Side-chain swaps in an antibody Fv modelled against a DUF2442 domain-containing protein

The starting design was an antibody Fv of 222 residues, seated across strands, loops and helices of a DUF2442 domain-containing protein from Bacillota. All structures and effects on binding are computed estimates, and none was measured.

Target sequence: MLRPTAVKVEAVCAYQILVEFDNGEKKYFDVEPYIQGEWYGKLRILEYFKKVTTDGFTVVWPDGQDICPDELYDLGKLVS

Starting design: VH: QVQLQESGAELVRPGASVKLSCKASGYTFTDYIMNWVKQRPGQGLEWIGNINIFIGKTNYNQKFKDKATLTVDKSSNTAYIQLSSPTSEDSAVYYCTRWDADLDYWGQGTTLTVSA VL: DIQLTQSPALMSASPGEKVTMTCSASSSIDYLYWYQQKPRSSPKPWIYLTDNLASGVPARFSGSGSGTSYSLTISSMEAEDAATYYCQQEYYSSWTFGGGTKLELK

Binder residues carry the prefix H: (heavy chain) or L: (light chain), and target residues carry none. Numbering is sequential along each chain and follows no antibody scheme.

In the heavy chain, H:F54 lay against V12, C13 and Y28, H:I33 against A14, and H:Y32 against L46. H:D31 formed a backbone hydrogen bond with A14 and a salt bridge with K50, while CDR-H3 covered Y15 and R44 to L46. In the light chain, CDR-L1 met the stretch from Q36 to G41, H-bonding to its backbone, L:E90 paired with R44, and L:S93 hydrogen-bonded to E32.

(1) F to S at position H:54, together with W to G at position H:99, greatly reduced predicted target engagement relative to the starting design. H:F54 in CDR-H2 had covered V12, C13 and Y28, and H:W99 in CDR-H3 had rested on Y15 and R44. Without these two rings the binder could not be placed reliably, and their separate contributions were unresolved.

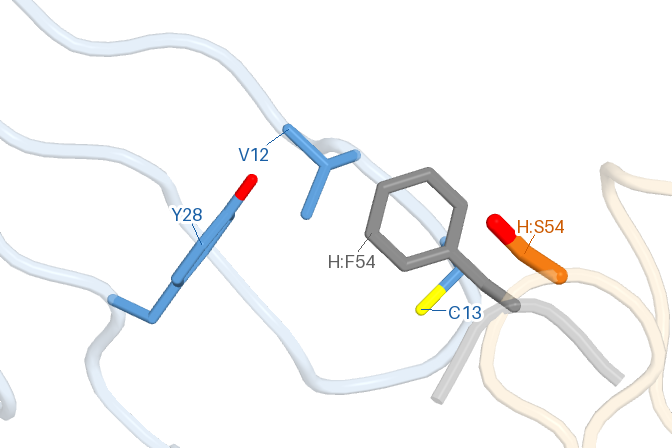
F to S at position H:54 beside V12, C13 and Y28, with the old side chain in gray, the new one in orange and target residues in blue. In every panel, a dashed line is a polar contact in that particular model; the text follows the consensus of the predictions, so the two can differ.

(2) For the variant with only F to V at position H:54, the predicted strength of binding shrank sharply. No dependable pose emerged. The short, branched side chain of V was probably a poor substitute for a flat ring against the strand residues V12, C13 and Y28.

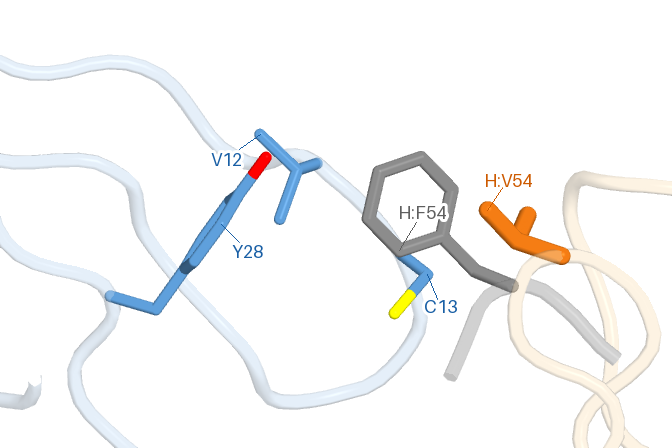
F to V at position H:54, with target V12, C13 and Y28.

(3) D to Y at position H:100 and A to L at position H:101, both within CDR-H3, strongly disfavored modelled binding. H:D100 had contacted L46 and hydrogen-bonded to its backbone, and H:A101 had fitted against R44 and I45. The variant's placement was uncertain. A lost hydrogen bond or crowding by either larger side chain could have been responsible.

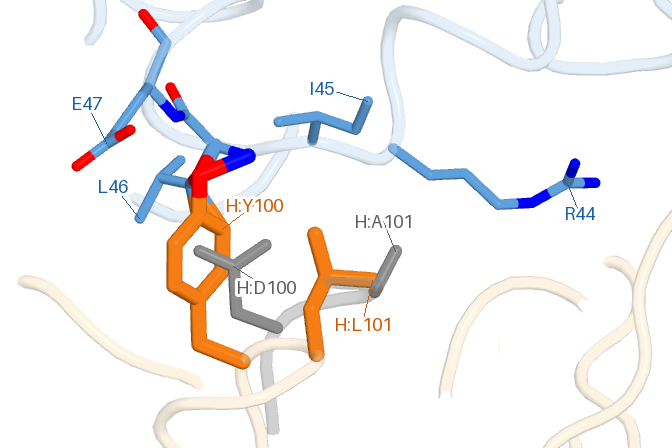
D to Y at position H:100 and A to L at position H:101, with target R44, I45, L46 and E47.

(4) The paired swaps F to W at position H:54 and W to T at position H:99 reduced predicted affinity. H:W54 still covered V12, C13 and Y28, whereas H:T99 no longer held Y15 or R44. The H:D31 salt bridge to K50 and the H:D102 contact with I45 disappeared, and Q36 passed from L:Y31 to L:Y92. These changes suggested a cost at H:99, although neither swap was isolated.

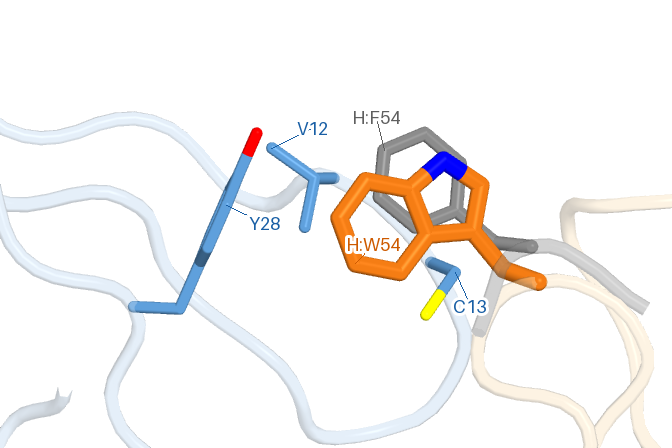
F to W at position H:54, with target V12, C13 and Y28.

(5) The computed effect of Y to P at position L:48 on binding was essentially null. This framework residue had only grazed I45, so there was presumably little to lose when P left it. Elsewhere, new heavy-chain contacts with A14 and Q16 accompanied the loss of L:Y31 contacts with Q36 and G37. The starting design remained the running best.

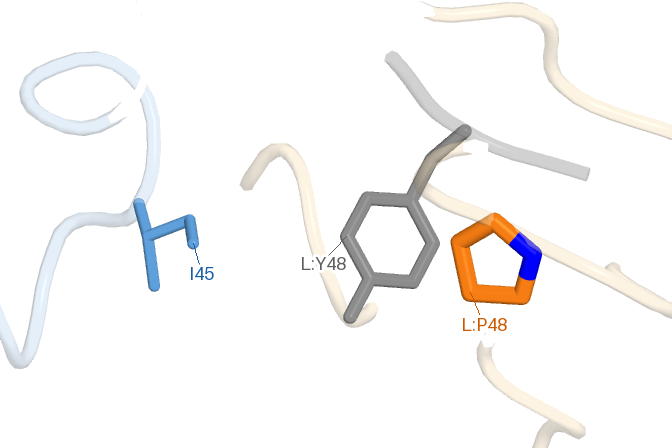
Y to P at position L:48, with target I45.

(6) D to G at position L:30 greatly improved predicted engagement relative to the running best. In CDR-L1, L:D30 had contacted G37 and hydrogen-bonded to its backbone, whereas G merely brushed G37 and E38. Removing a negative charge near E38, or freeing the loop backbone, may have let the Fv settle differently. H:N52 gained a hydrogen bond to the A14 backbone, H:I55 met Q16, and H:K57 formed a salt bridge with target D30. The bridge to K50 was lost, as were the L:Y31 contact with Q36 and its hydrogen bond to G37. This variant became the running best.

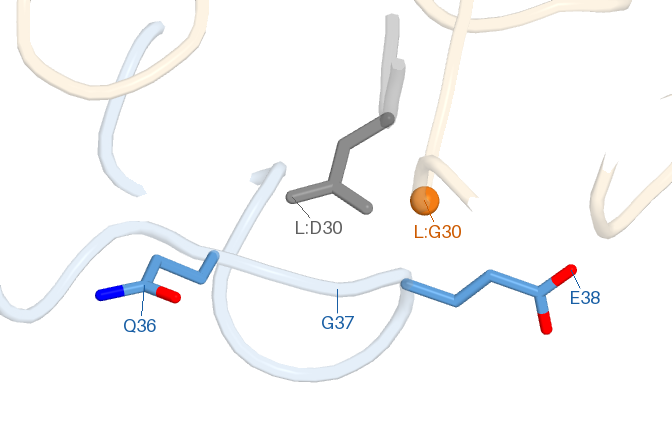
D to G at position L:30, with target Q36, G37 and E38.

(7) With F to I at position H:54, the expected strength of binding shrank. F had covered V12 and C13 in the running best, but I reached only C13, and H:N52 lost its bond to A14. Hydrophobicity alone appeared insufficient here, as it had with the similarly branched V.

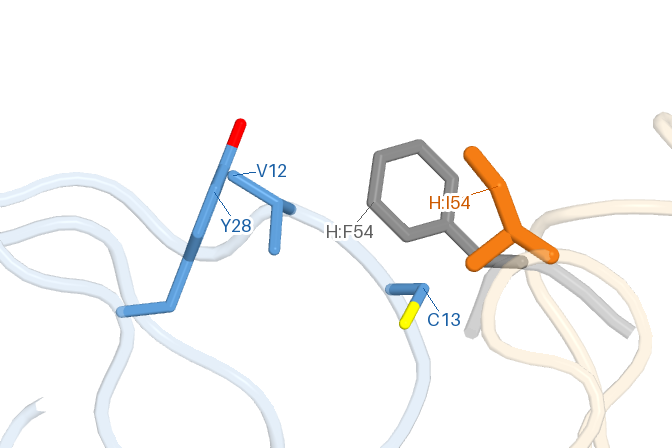
F to I at position H:54, with target V12, C13 and Y28.

(8) Y to T at position L:31, within CDR-L1, disfavored predicted binding. L:Y31 had lain over G37 and G41 and hydrogen-bonded to R44 and the I35 backbone, whereas T only skimmed G37 and E38. Glycines leave the backbone exposed to a flat ring, and T was probably too short to cover that surface or reach the same polar partners.

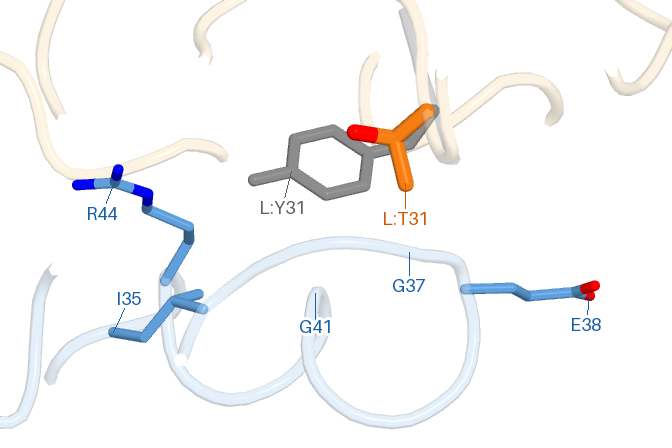
Y to T at position L:31, with target I35, G37, E38, G41 and R44.

(9) The swaps F to Y at position H:54 and Y to F at position L:92 together greatly reduced computed affinity. H:F54 had covered V12 and C13, and L:Y92 in CDR-L3 had both touched and hydrogen-bonded to Q36. One site gained a hydroxyl beside a nonpolar patch and the other lost one beside a polar partner. No reliable pose was obtained, and either change might have contributed.

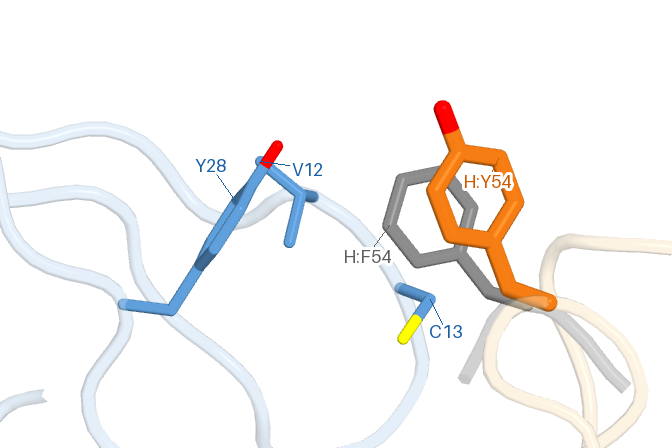
F to Y at position H:54, laid onto the earlier design's pose, with target V12, C13 and Y28.

(10) The predicted effect of D to W at position H:31 with Y to K at position L:92 was favorable. In CDR-H1, H:D31 had offered only a backbone hydrogen bond to A14. W kept that bond and spread across A11, V12, C13, A14, L46 and K50, a largely nonpolar surface suited to a broad ring. L:K92 retained just a glancing contact with Q36, L:Y31 settled against R44, and the H:K57 salt bridge was lost. The added packing was a plausible source of the gain, but the swaps were not separated. Both were carried forward in the new running best.

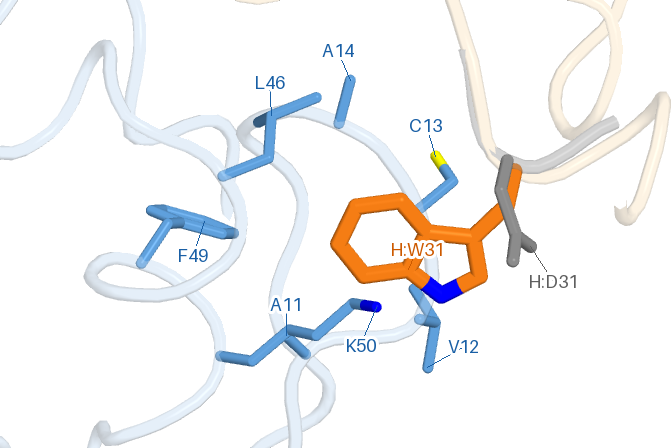
D to W at position H:31, with target A11 to A14, L46, F49 and K50.

(11) Y to R at position L:33 reduced modelled engagement relative to the running best. This CDR-L1 residue had only grazed R44, and R found no lasting partner, so direct contacts explained little. A positive charge close to R44 may have been unwelcome.

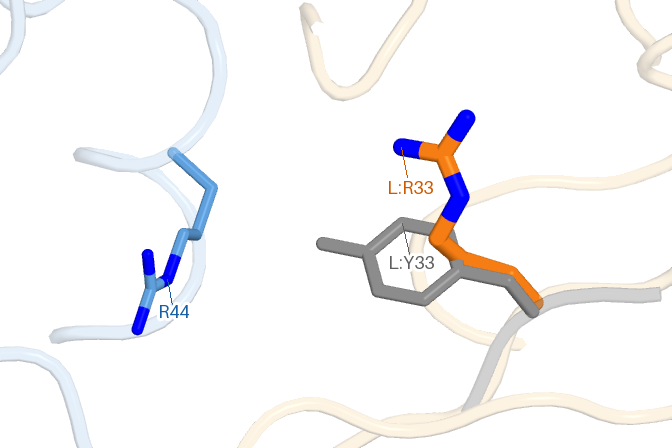
Y to R at position L:33, with target R44.

(12) For the variant with Y to F at position L:33, the predicted strength of binding persisted. The faint contact with R44 vanished here too, and L:E90 lay near the like-charged E32. The hydroxyl thus seemed dispensable, and the cost of R more likely came from its charge or the missing ring. The swap was not retained.

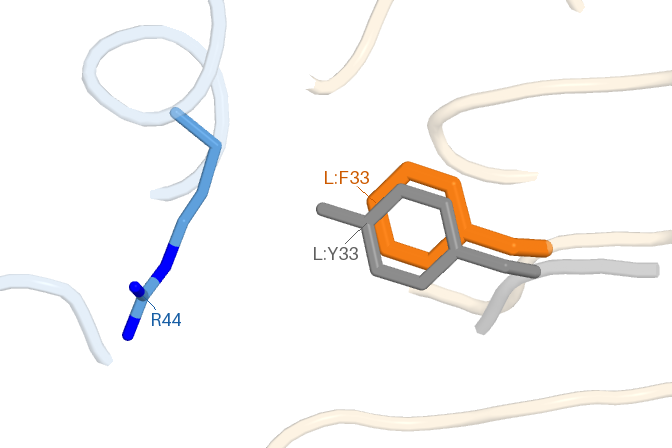
Y to F at position L:33, with target R44.

(13) W to E at position H:99, within CDR-H3, favored predicted binding. W had simply leaned on R44, whereas E formed a salt bridge with it and a hydrogen bond to Y15. These polar interactions apparently outweighed both the lost ring and the proximity of the negatively charged E32. This variant became the running best.

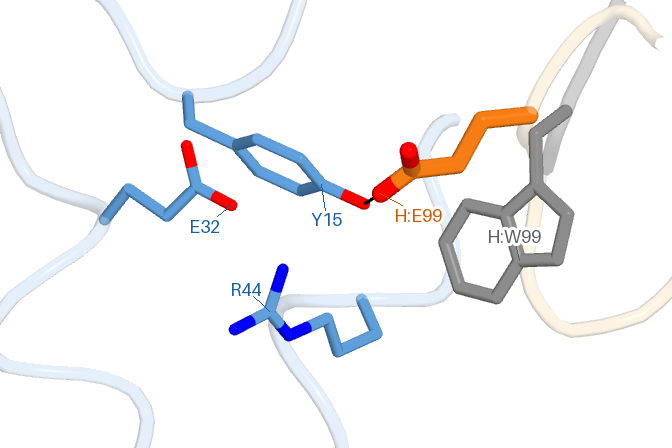
W to E at position H:99, with target Y15, E32 and R44.

(14) The S to G swap at position L:93 was about neutral with respect to expected affinity. The CDR-L3 hydrogen bond to E32 gave way to a marginal contact, and L:E90 again approached E32. The bond probably contributed little, as is common where water can replace a partner. The running best was unchanged.

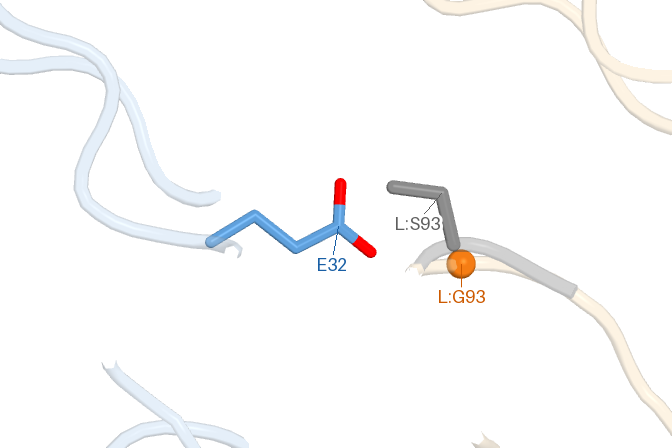
S to G at position L:93, with target E32.

(15) The computed effect of W to D at position H:31 with D to Q at position H:100 was strongly unfavorable. H:D31 kept the backbone bond with A14 but lost the broad packing of W and its hydrogen bond to the V12 backbone. H:Q100 still touched L46 but no longer bonded to its backbone, and H:D102 left I45. Both swaps removed interactions around L46, so the loss could not be assigned to either alone.

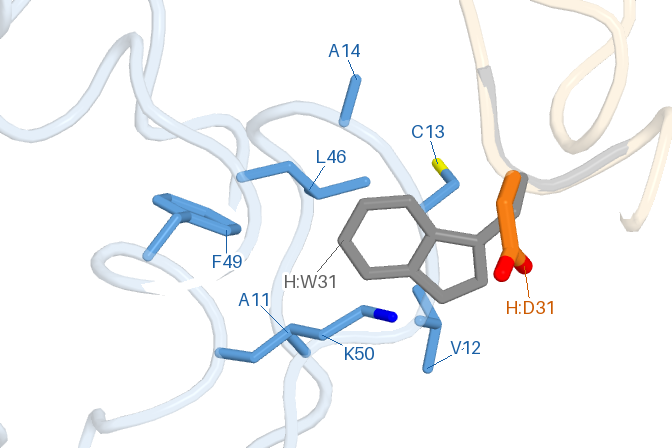
W to D at position H:31, with target A11 to A14, L46, F49 and K50.

(16) A to Q at position H:101 reduced predicted engagement relative to the running best. H:A101 had fitted against R44 and I45 and shared a backbone hydrogen bond with R44. Q kept only the packing against R44. A small side chain probably allowed the two backbones to approach closely.

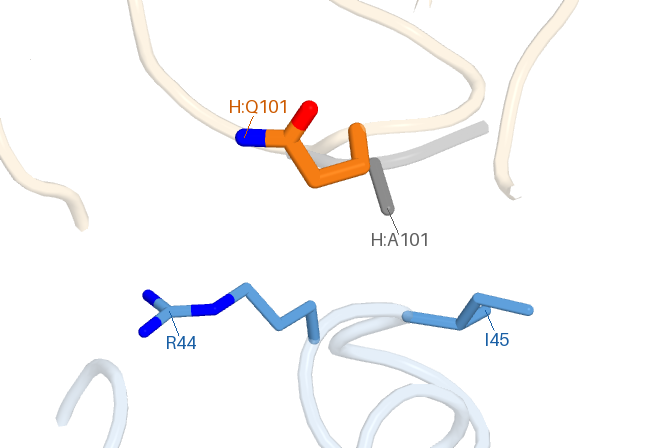
A to Q at position H:101, with target R44 and I45.

(17) With F to H at position H:54, the modelled strength of binding held steady. The new ring touched C13 but not V12. The less favorable H:I54 had done the same, so contacts alone did not explain the difference, and a flat, compact shape may have mattered more. The swap was not carried forward.

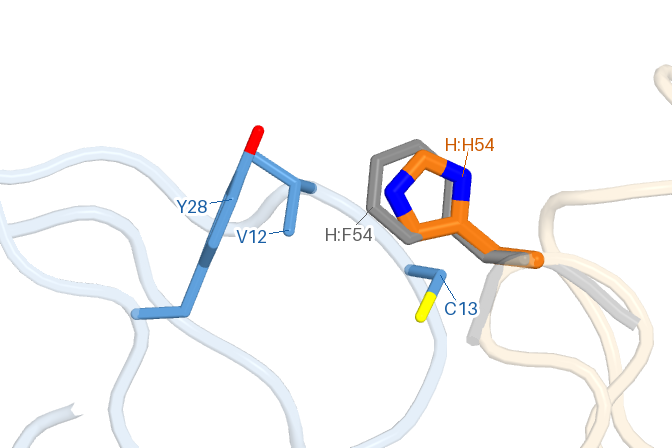
F to H at position H:54, with target V12, C13 and Y28.

(18) The Y to F swap at position H:32 left predicted affinity about the same. Both rings lay against L46 from CDR-H1, suggesting that the hydroxyl added little. The running best stayed as it was.

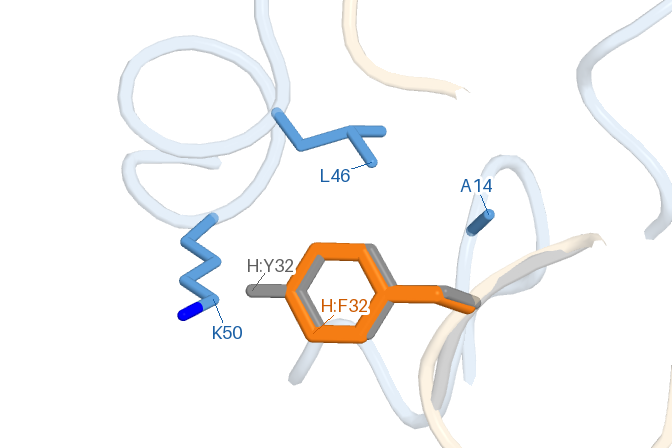
Y to F at position H:32, with target A14, L46 and K50.

The best design overall was variant 13, which carried D to G at position L:30, D to W at position H:31, Y to K at position L:92 and W to E at position H:99. Its interface was modelled with confidence, and its predicted binding was far better than that of the starting design.

Final design: VH: QVQLQESGAELVRPGASVKLSCKASGYTFTWYIMNWVKQRPGQGLEWIGNINIFIGKTNYNQKFKDKATLTVDKSSNTAYIQLSSPTSEDSAVYYCTREDADLDYWGQGTTLTVSA VL: DIQLTQSPALMSASPGEKVTMTCSASSSIGYLYWYQQKPRSSPKPWIYLTDNLASGVPARFSGSGSGTSYSLTISSMEAEDAATYYCQQEYKSSWTFGGGTKLELK

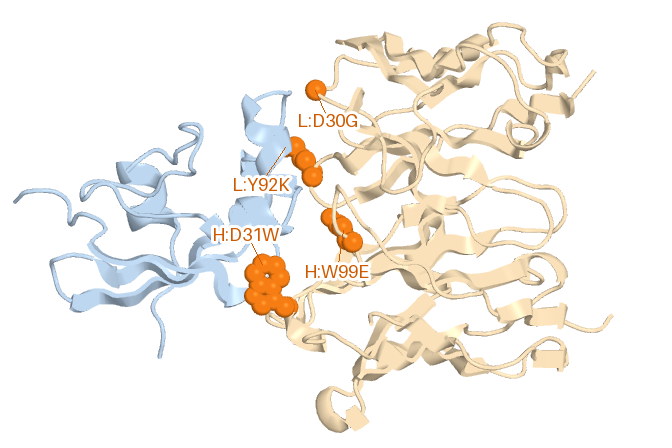
The whole final complex, with the target in pale blue, the binder in pale orange and the side chains that differ from the start as orange spheres.

On the target's strands, the predictions favored rings: a broad W at H:31 spanning A11 to A14, L46 and K50, although it was never tested alone, and a compact F or H at H:54 against C13. Around R44 they favored an acid at H:99 that also reached Y15, alongside the unchanged L:E90, and a Y at L:31 that lay over G41 while bonding to I35 and R44. Along R44 to L46 they favored a small A at H:101 and, less certainly, a D at H:100 bonded to the backbone. Beside G37 and E38, G at L:30 was strongly preferred to D.

The predictions disfavored branched aliphatic side chains at H:54, a short side chain at L:31, added bulk at H:101 and R at L:33. They were largely indifferent to the hydroxyls at H:32, L:33 and L:93.